Interviewer: We start with a 92-residue minibinder against a bacterial response regulator receiver protein.

The target sequence is: MGGVNFPVALKKSVFRNRKKKIHMRIMLVEDNDIFRETFKEELLGRLPSMIVKEAANGEEVIQKLNGFAPQIIFMDLNLPGENGFQLTQKIKAQFPNVRIALLTSFDFPECRQAAVQYGAERYFVKDSFSWDEIEEFIKGHSA

The starting design is: DLLARVRRLLAQGPRGAEALEELLSEARIEDLPAIARVMKEGDDEANQNIFFRGIRDVIERSSDEEVAELKEALRAERFGVFEVMLESRLER

This is the structural model for those sequences.
């Protein structure tokens, strides 16, 4: 009687060892070329599996949204034309599942309060954010 | 000339920022849209931070009607996100 059945144990091992998928499409919206390039380089250095597309203004964001379908947008408040609050609201109205974080030089309580009202999930200040917080936001819960 | 003073302080870069904030804090609210227009011409992000900090005293001492009027004027200039500051003041 040599028939020992062991398929069940193998199934459990496979499911426990599945790694979380971290390939995400990120749009970085910033009109300052130096900051945008520096942020992108550091982001990809820390999270090399990310796919990053850049936009320098609201028109570029709108043109690229459907084709790129970002899961996360880092949005500067100070953009040519529509400001980042207006653009955030517009994007969330059409694409409610896109997660938007503001990334801005403005550190005023009024701006932080308005971020929630316009549909941003997080507020990062360019001069004081921590990369741990950025990574937590990216890897965190999209729900 | 008020706008000429603003331009001279802007030309000083970071060294002019404190003086420009002080000028803004003492300004008449009706002059702020013209000042904003001049300040928009340069390093927009740094100038917006100076403007935000400089006008706090003006909007606190001004009437609701004057602040609402300023809000509309600044929207027309497309100078940053000052609407949220003015909305916050009007809600108090």

How does the binder sit?

Designer: Its helix 4 lays Q48, N49, F52 and R53 against the target's F106 and F108, flanked by salt bridges from binder E45 to target K126 and from binder R56 to target E110. The binder's V81, in a loop, and V84, on helix 6, meet the target around its F85. Every structure and change in binding here is predicted, not measured.

Interviewer: Each trial mutates the incumbent, the best binder so far, and the contact partners I name are the target's. N49 rests on F106 and F108, R56 pairs with E110, and S88 lies against E110. By your best estimate, does N49S/R56L/S88L strengthen, weaken or preserve binding?

Designer: Weakens, by this estimate. No reliable bound structure emerges. Serine may be too short to cover the rings, and leucine cannot keep the salt bridge.

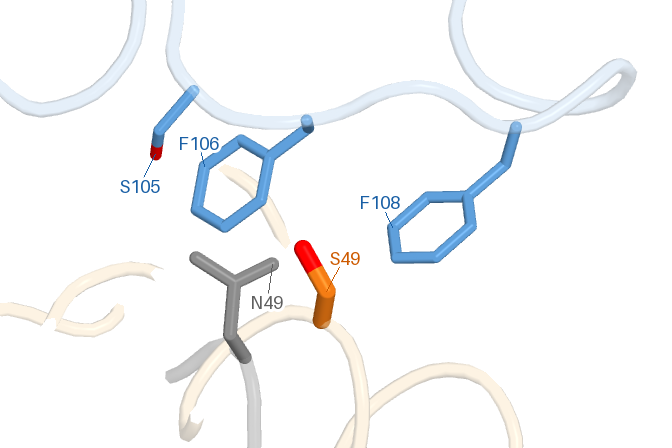
N49S near target S105, F106 and F108, with the old side chain gray, the new one orange and target residues blue. Each close-up shows one of several predicted models, with close polar atoms joined by dashes; the text counts only contacts that most of the models share.

Interviewer: Q48 hydrogen-bonds to N78 and touches F106, F52 leans on F108, and M85 grazes E110. True or false: Q48N/F52W/M85R would favor binding.

Designer: False; it is predicted to disfavor binding strongly. The binder's placement becomes uncertain. A shorter amide and a bulkier ring may both fit the target's aromatic pair poorly, though their effects cannot be separated from the arginine's.

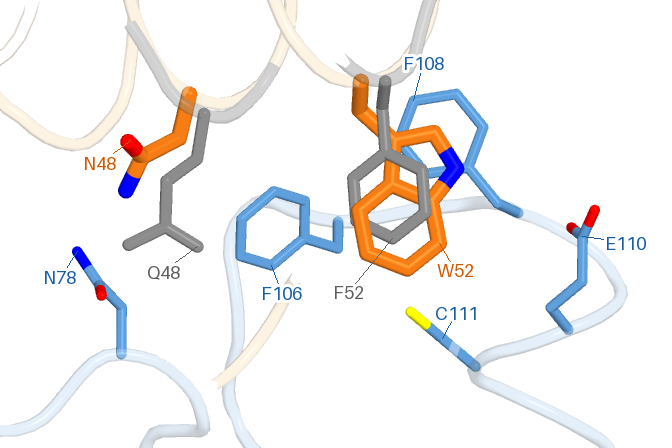
F52W and Q48N with target N78, F106 and F108.

Interviewer: E45 hydrogen-bonds to S105 and pairs with K126, close to the like-charged D76. F52 meets F108, and S88 meets E110. Is binding preserved, improved or reduced following E45D/F52H/S88Y?

Designer: Reduced, in the prediction. D45 keeps those neighbors and adds a hydrogen bond to N78, H52 still meets F108, and Y88 hydrogen-bonds to Q113. However, binder V84 loses target C111 and A114. That lost packing, or histidine's greater polarity, may outweigh the new bonds.

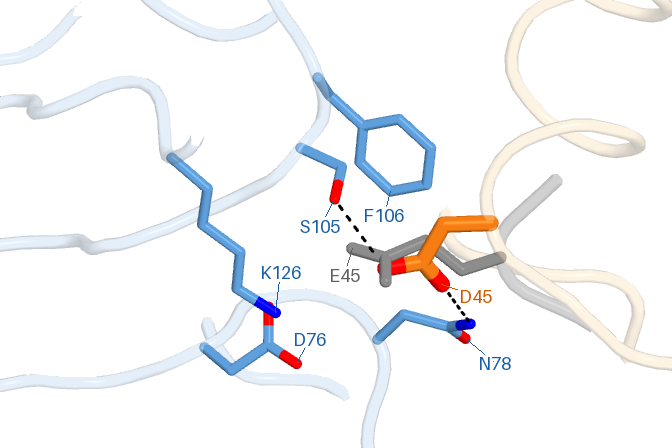
E45D with target D76, N78, S105 and K126.

Interviewer: E45 and R56 form the salt bridges to K126 and E110, while G80, in a loop, just brushes N83. Can you tell me whether E45Q/R56Y/G80E damages the interface?

Designer: Yes, predicted binding suffers badly. There is no dependable pose to inspect, but neutralizing the binder's side of both salt bridges is a plausible cause.

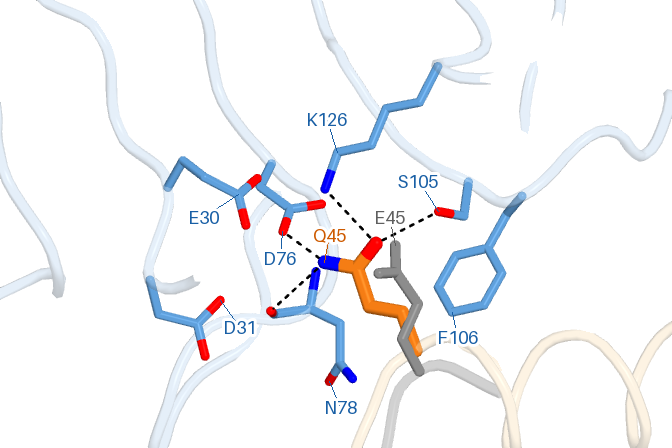
E45Q with target D76, N78, S105 and K126.

Interviewer: Loop residues D44 and G80 make glancing contact with N78 and N83, respectively, and N49 sits on the aromatic pair. Is the effect of D44E/N49H/G80K on affinity positive, negative or null?

Designer: Negative, as computed, with no clear docking arrangement. A rigid histidine ring may suit that spot less than an amide, and replacing glycine may strain the loop.

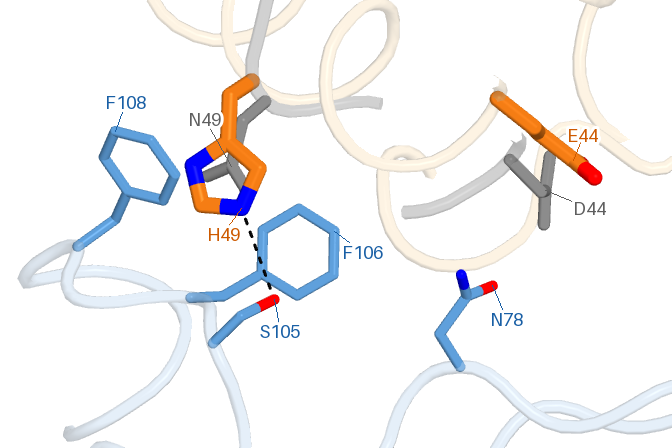
N49H and D44E with target N78, S105, F106 and F108.

Interviewer: Q48 contacts N78 and F106, V84 nestles against the target's F85, E110, C111 and A114, and S88 touches E110. What is your estimate for Q48F/V84N/S88T: stronger, weaker or unchanged binding?

Designer: Weaker, by this estimate. The new contacts are unresolved, but asparagine brings a polar group to a largely nonpolar patch, where shedding its water is probably costly.

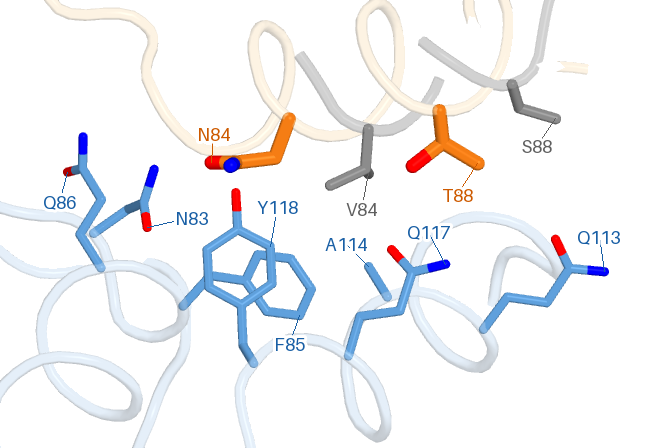
V84N and S88T with target F85, Q113, A114 and Y118.

Interviewer: F52 covers F108, V84 fills that same patch, and S88 adjoins E110. True or false: relative to the incumbent, F52I/V84N/S88T would favor binding.

Designer: False; computed binding falls sharply, without a trustworthy pose. The previous trial shares V84N/S88T and fares less badly, which suggests that trading the ring at 52 for a branched chain costs more than Q48F does.

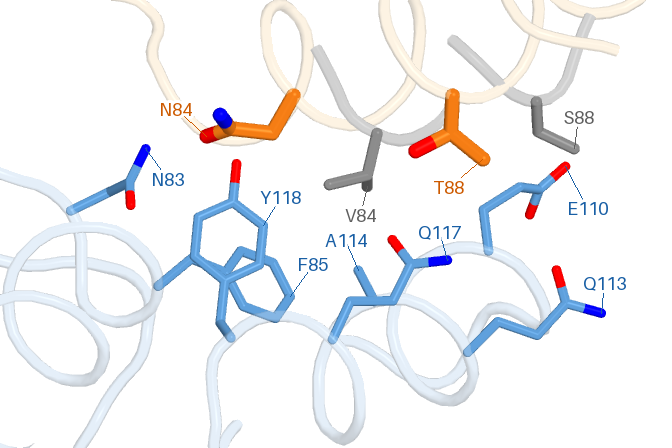
V84N and S88T with target F85, E110, A114 and Y118.

Interviewer: E45 engages S105 and K126, M85 hardly reaches E110, and E91 has no lasting contact. Does E45D/M85F/E91A leave binding preserved, improved or reduced?

Designer: Improved, in the prediction, so this becomes the incumbent. D45 hydrogen-bonds to N78 and S105, although the K126 bridge is absent here and V84 loses C111. The binder's new F85 lies against target F108 and E110, while A91 stays clear. Extra aromatic packing is a likely contributor, but no mutation is tested alone.

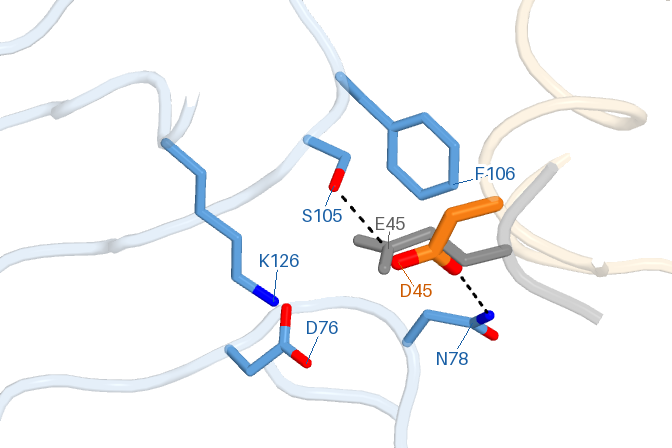
E45D with target D76, N78, S105 and K126.

Interviewer: Binder F52 and F85 now both touch F108, and V84 meets the target's F85, E110 and A114. Would F52V/V84M/F85A damage the interface?

Designer: Yes, binding is expected to suffer greatly. The binder finds no convincing position. Removing both rings probably uncovers target F108, and methionine may crowd the valine's site.

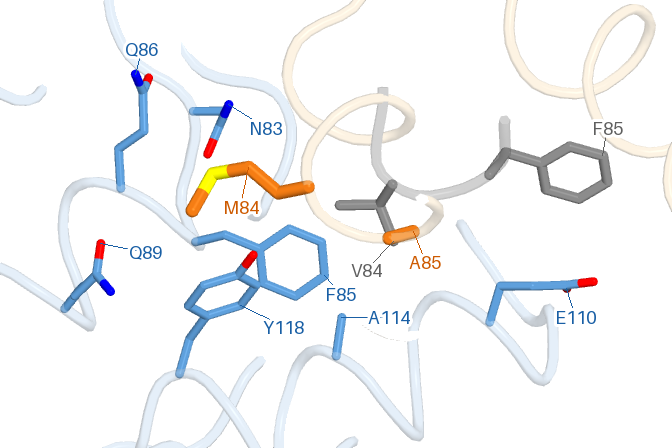
V84M and F85A with target F85, E110, A114 and Y118.

Interviewer: In the incumbent, D44 hydrogen-bonds to N78, V84 occupies its nonpolar patch, and binder F85 contacts F108 and E110. Is the effect of D44F/V84T/F85Y positive, negative or null?

Designer: Strongly negative for predicted affinity. With the pose in doubt, I can only infer why: phenylalanine cannot hydrogen-bond as aspartate does, and the other mutations put hydroxyls where nonpolar groups were packed.

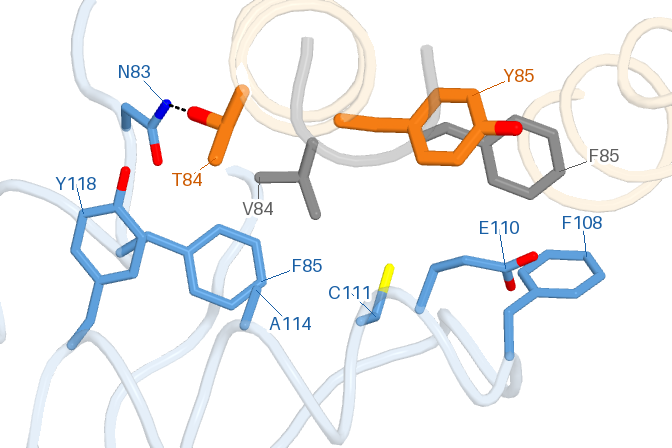
V84T and F85Y with target F85, F108, E110 and A114.

Interviewer: D43 in a loop, E60 on helix 4 and L74 on helix 5 all lack a steady partner. Do you estimate that D43R/E60A/L74I strengthens, weakens or preserves binding?

Designer: Strengthens, by this estimate, and all three carry forward. R43 forms a salt bridge with target D31, hydrogen-bonds to the backbone of N78 and L79, and rests on P80. Binder F52 also gains F106, and S88 bonds to Q113. A60 and I74 remain off the interface, so arginine's reach and charge offer the likeliest explanation.

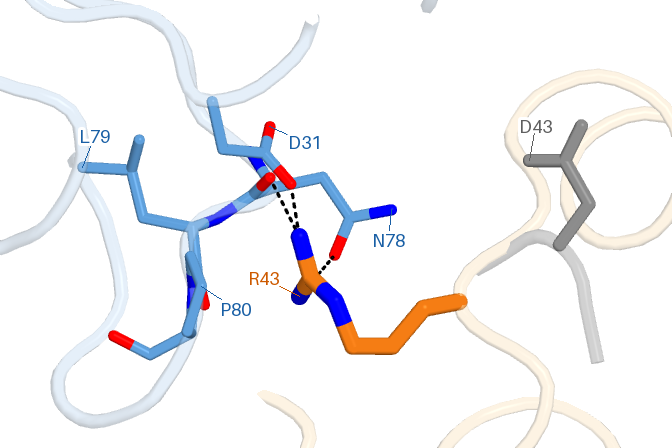
D43R with target D31, N78, L79 and P80.

Interviewer: R43 holds that network, binder F85 touches F108 and E110, and terminal R92 skims P109, E110 and Q113. True or false: R43Y/F85M/R92K would favor binding.

Designer: False; it would disfavor binding, as modelled. Y43 keeps P80 and a backbone hydrogen bond to N78 but loses the D31 bridge. M85 reaches only E110, and K92 has no stable partner. The missing charge pair and reduced cover of target F108 probably both matter.

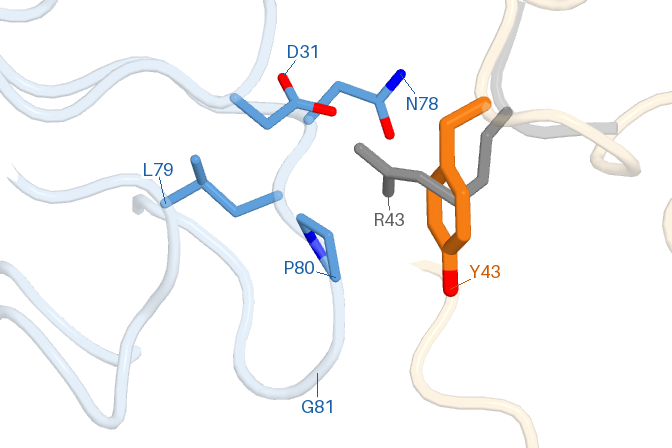
R43Y with target D31, N78, L79 and P80.

Interviewer: V81 now lies against L77 and F106, E83 grazes Q86, and binder F85 meets F108 and E110. Is binding preserved, improved or reduced following V81E/E83K/F85R?

Designer: Greatly reduced, in the prediction, and the bound geometry is unsettled. Two hydrophobic contact residues become charged, and burying charges against the target's rings is likely expensive, even with its E110 nearby.

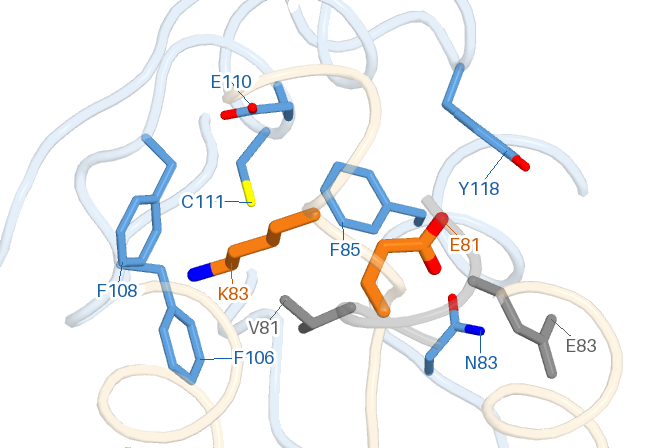
V81E and E83K with target N83, F85 and F106.

Interviewer: D45 bonds to N78 and S105, Q48 contacts N78 and F106, and F52 spans F106 and F108. Can you say whether D45A/Q48I/F52E damages the interface?

Designer: Yes, modelled binding suffers severely. No credible complex appears. Alanine and isoleucine offer no side-chain hydrogen bonds, and glutamate puts a charge against the aromatic pair, so helix 4 plausibly loses much of its hold.

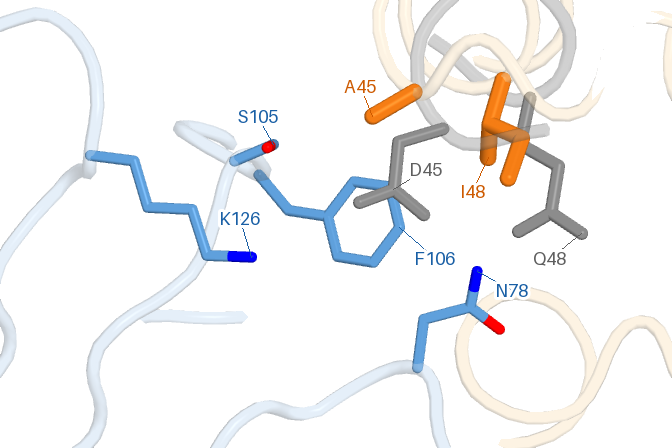
D45A and Q48I with target N78, S105, F106 and K126.

Interviewer: R43 pairs with D31, R56 pairs with E110, and F52 covers the two rings. Is the effect of R43A/F52L/R56A on affinity positive, negative or null?

Designer: Negative, as computed. L52 still touches both rings, but A43 loses contact, A56 scarcely reaches E110, and Q48 drops its bond to N78. Losing both salt bridges seems the simplest explanation, though leucine may also carry a cost.

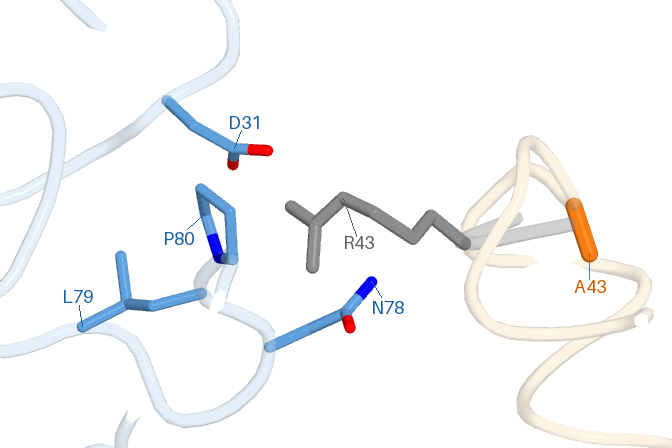
R43A with target D31, N78, L79 and P80.

Interviewer: N49 hydrogen-bonds to the S105 backbone and touches F106 and F108. The binder's E22, on helix 2, and R78, in a loop, have no regular partners. What is your best estimate for E22R/N49Q/R78D: does it strengthen, weaken or preserve binding?

Designer: Strengthens, by this estimate, making it the incumbent. Q49 keeps the same contacts, R22 stays away, and D78 lies against target G81 and hydrogen-bonds to its backbone. Binder V81 gains target N83 and F85, and binder F85 gains C111. In exchange, R43 loses its bond to L79, Q48 its bond to N78, and V84 its contact with Y118. Better seating of the loop around binder D78 may account for the net gain.

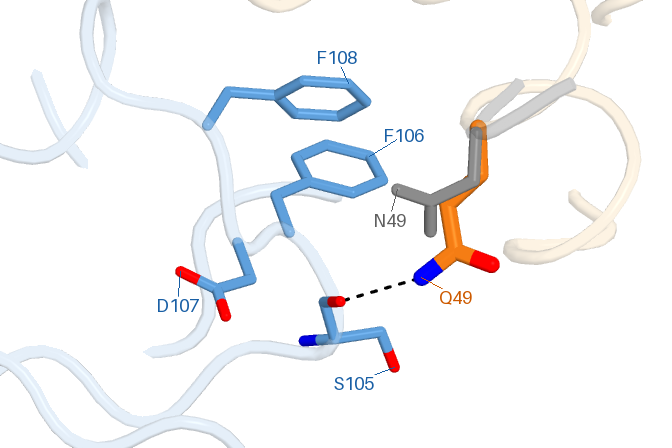
N49Q with target S105, F106, D107 and F108.

Interviewer: Which design comes out best overall?

Designer: This incumbent, which carries E22R/D43R/E45D/N49Q/E60A/L74I/R78D/M85F/E91A. It is predicted to bind far better than the start, with a confidently modelled interface in which D45 also pairs with target K126.

Its sequence is: DLLARVRRLLAQGPRGAEALERLLSEARIEDLPAIARVMKEGRDDANQQIFFRGIRDVIARSSDEEVAELKEAIRAEDFGVFEVFLESRLAR

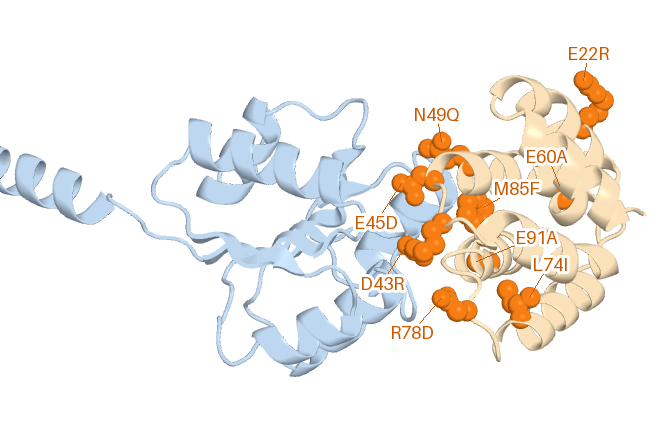
The whole final complex, with the target pale blue, the binder pale orange and side chains that differ from the start as orange spheres.

Interviewer: What does this target want from a binder?

Designer: The mutations come in groups, so preferences at single positions are inferences. The predictions favor covering target F106 and F108 with phenylalanines at binder positions 52 and 85, supported by glutamines at 48 and 49 and by R53. They also favor compact, nonpolar valines at 81 and 84, against the target's F85.

Around that core, they favor arginines at binder 43 and 56 for target D31 and E110, an acid at 45 for target N78, S105 and K126, and aspartate at 78 for the target's G81 backbone, with glycine kept at binder 80. They disfavor designs that strip the salt bridges, replace the phenylalanines, or put polar or charged side chains where the valines sit.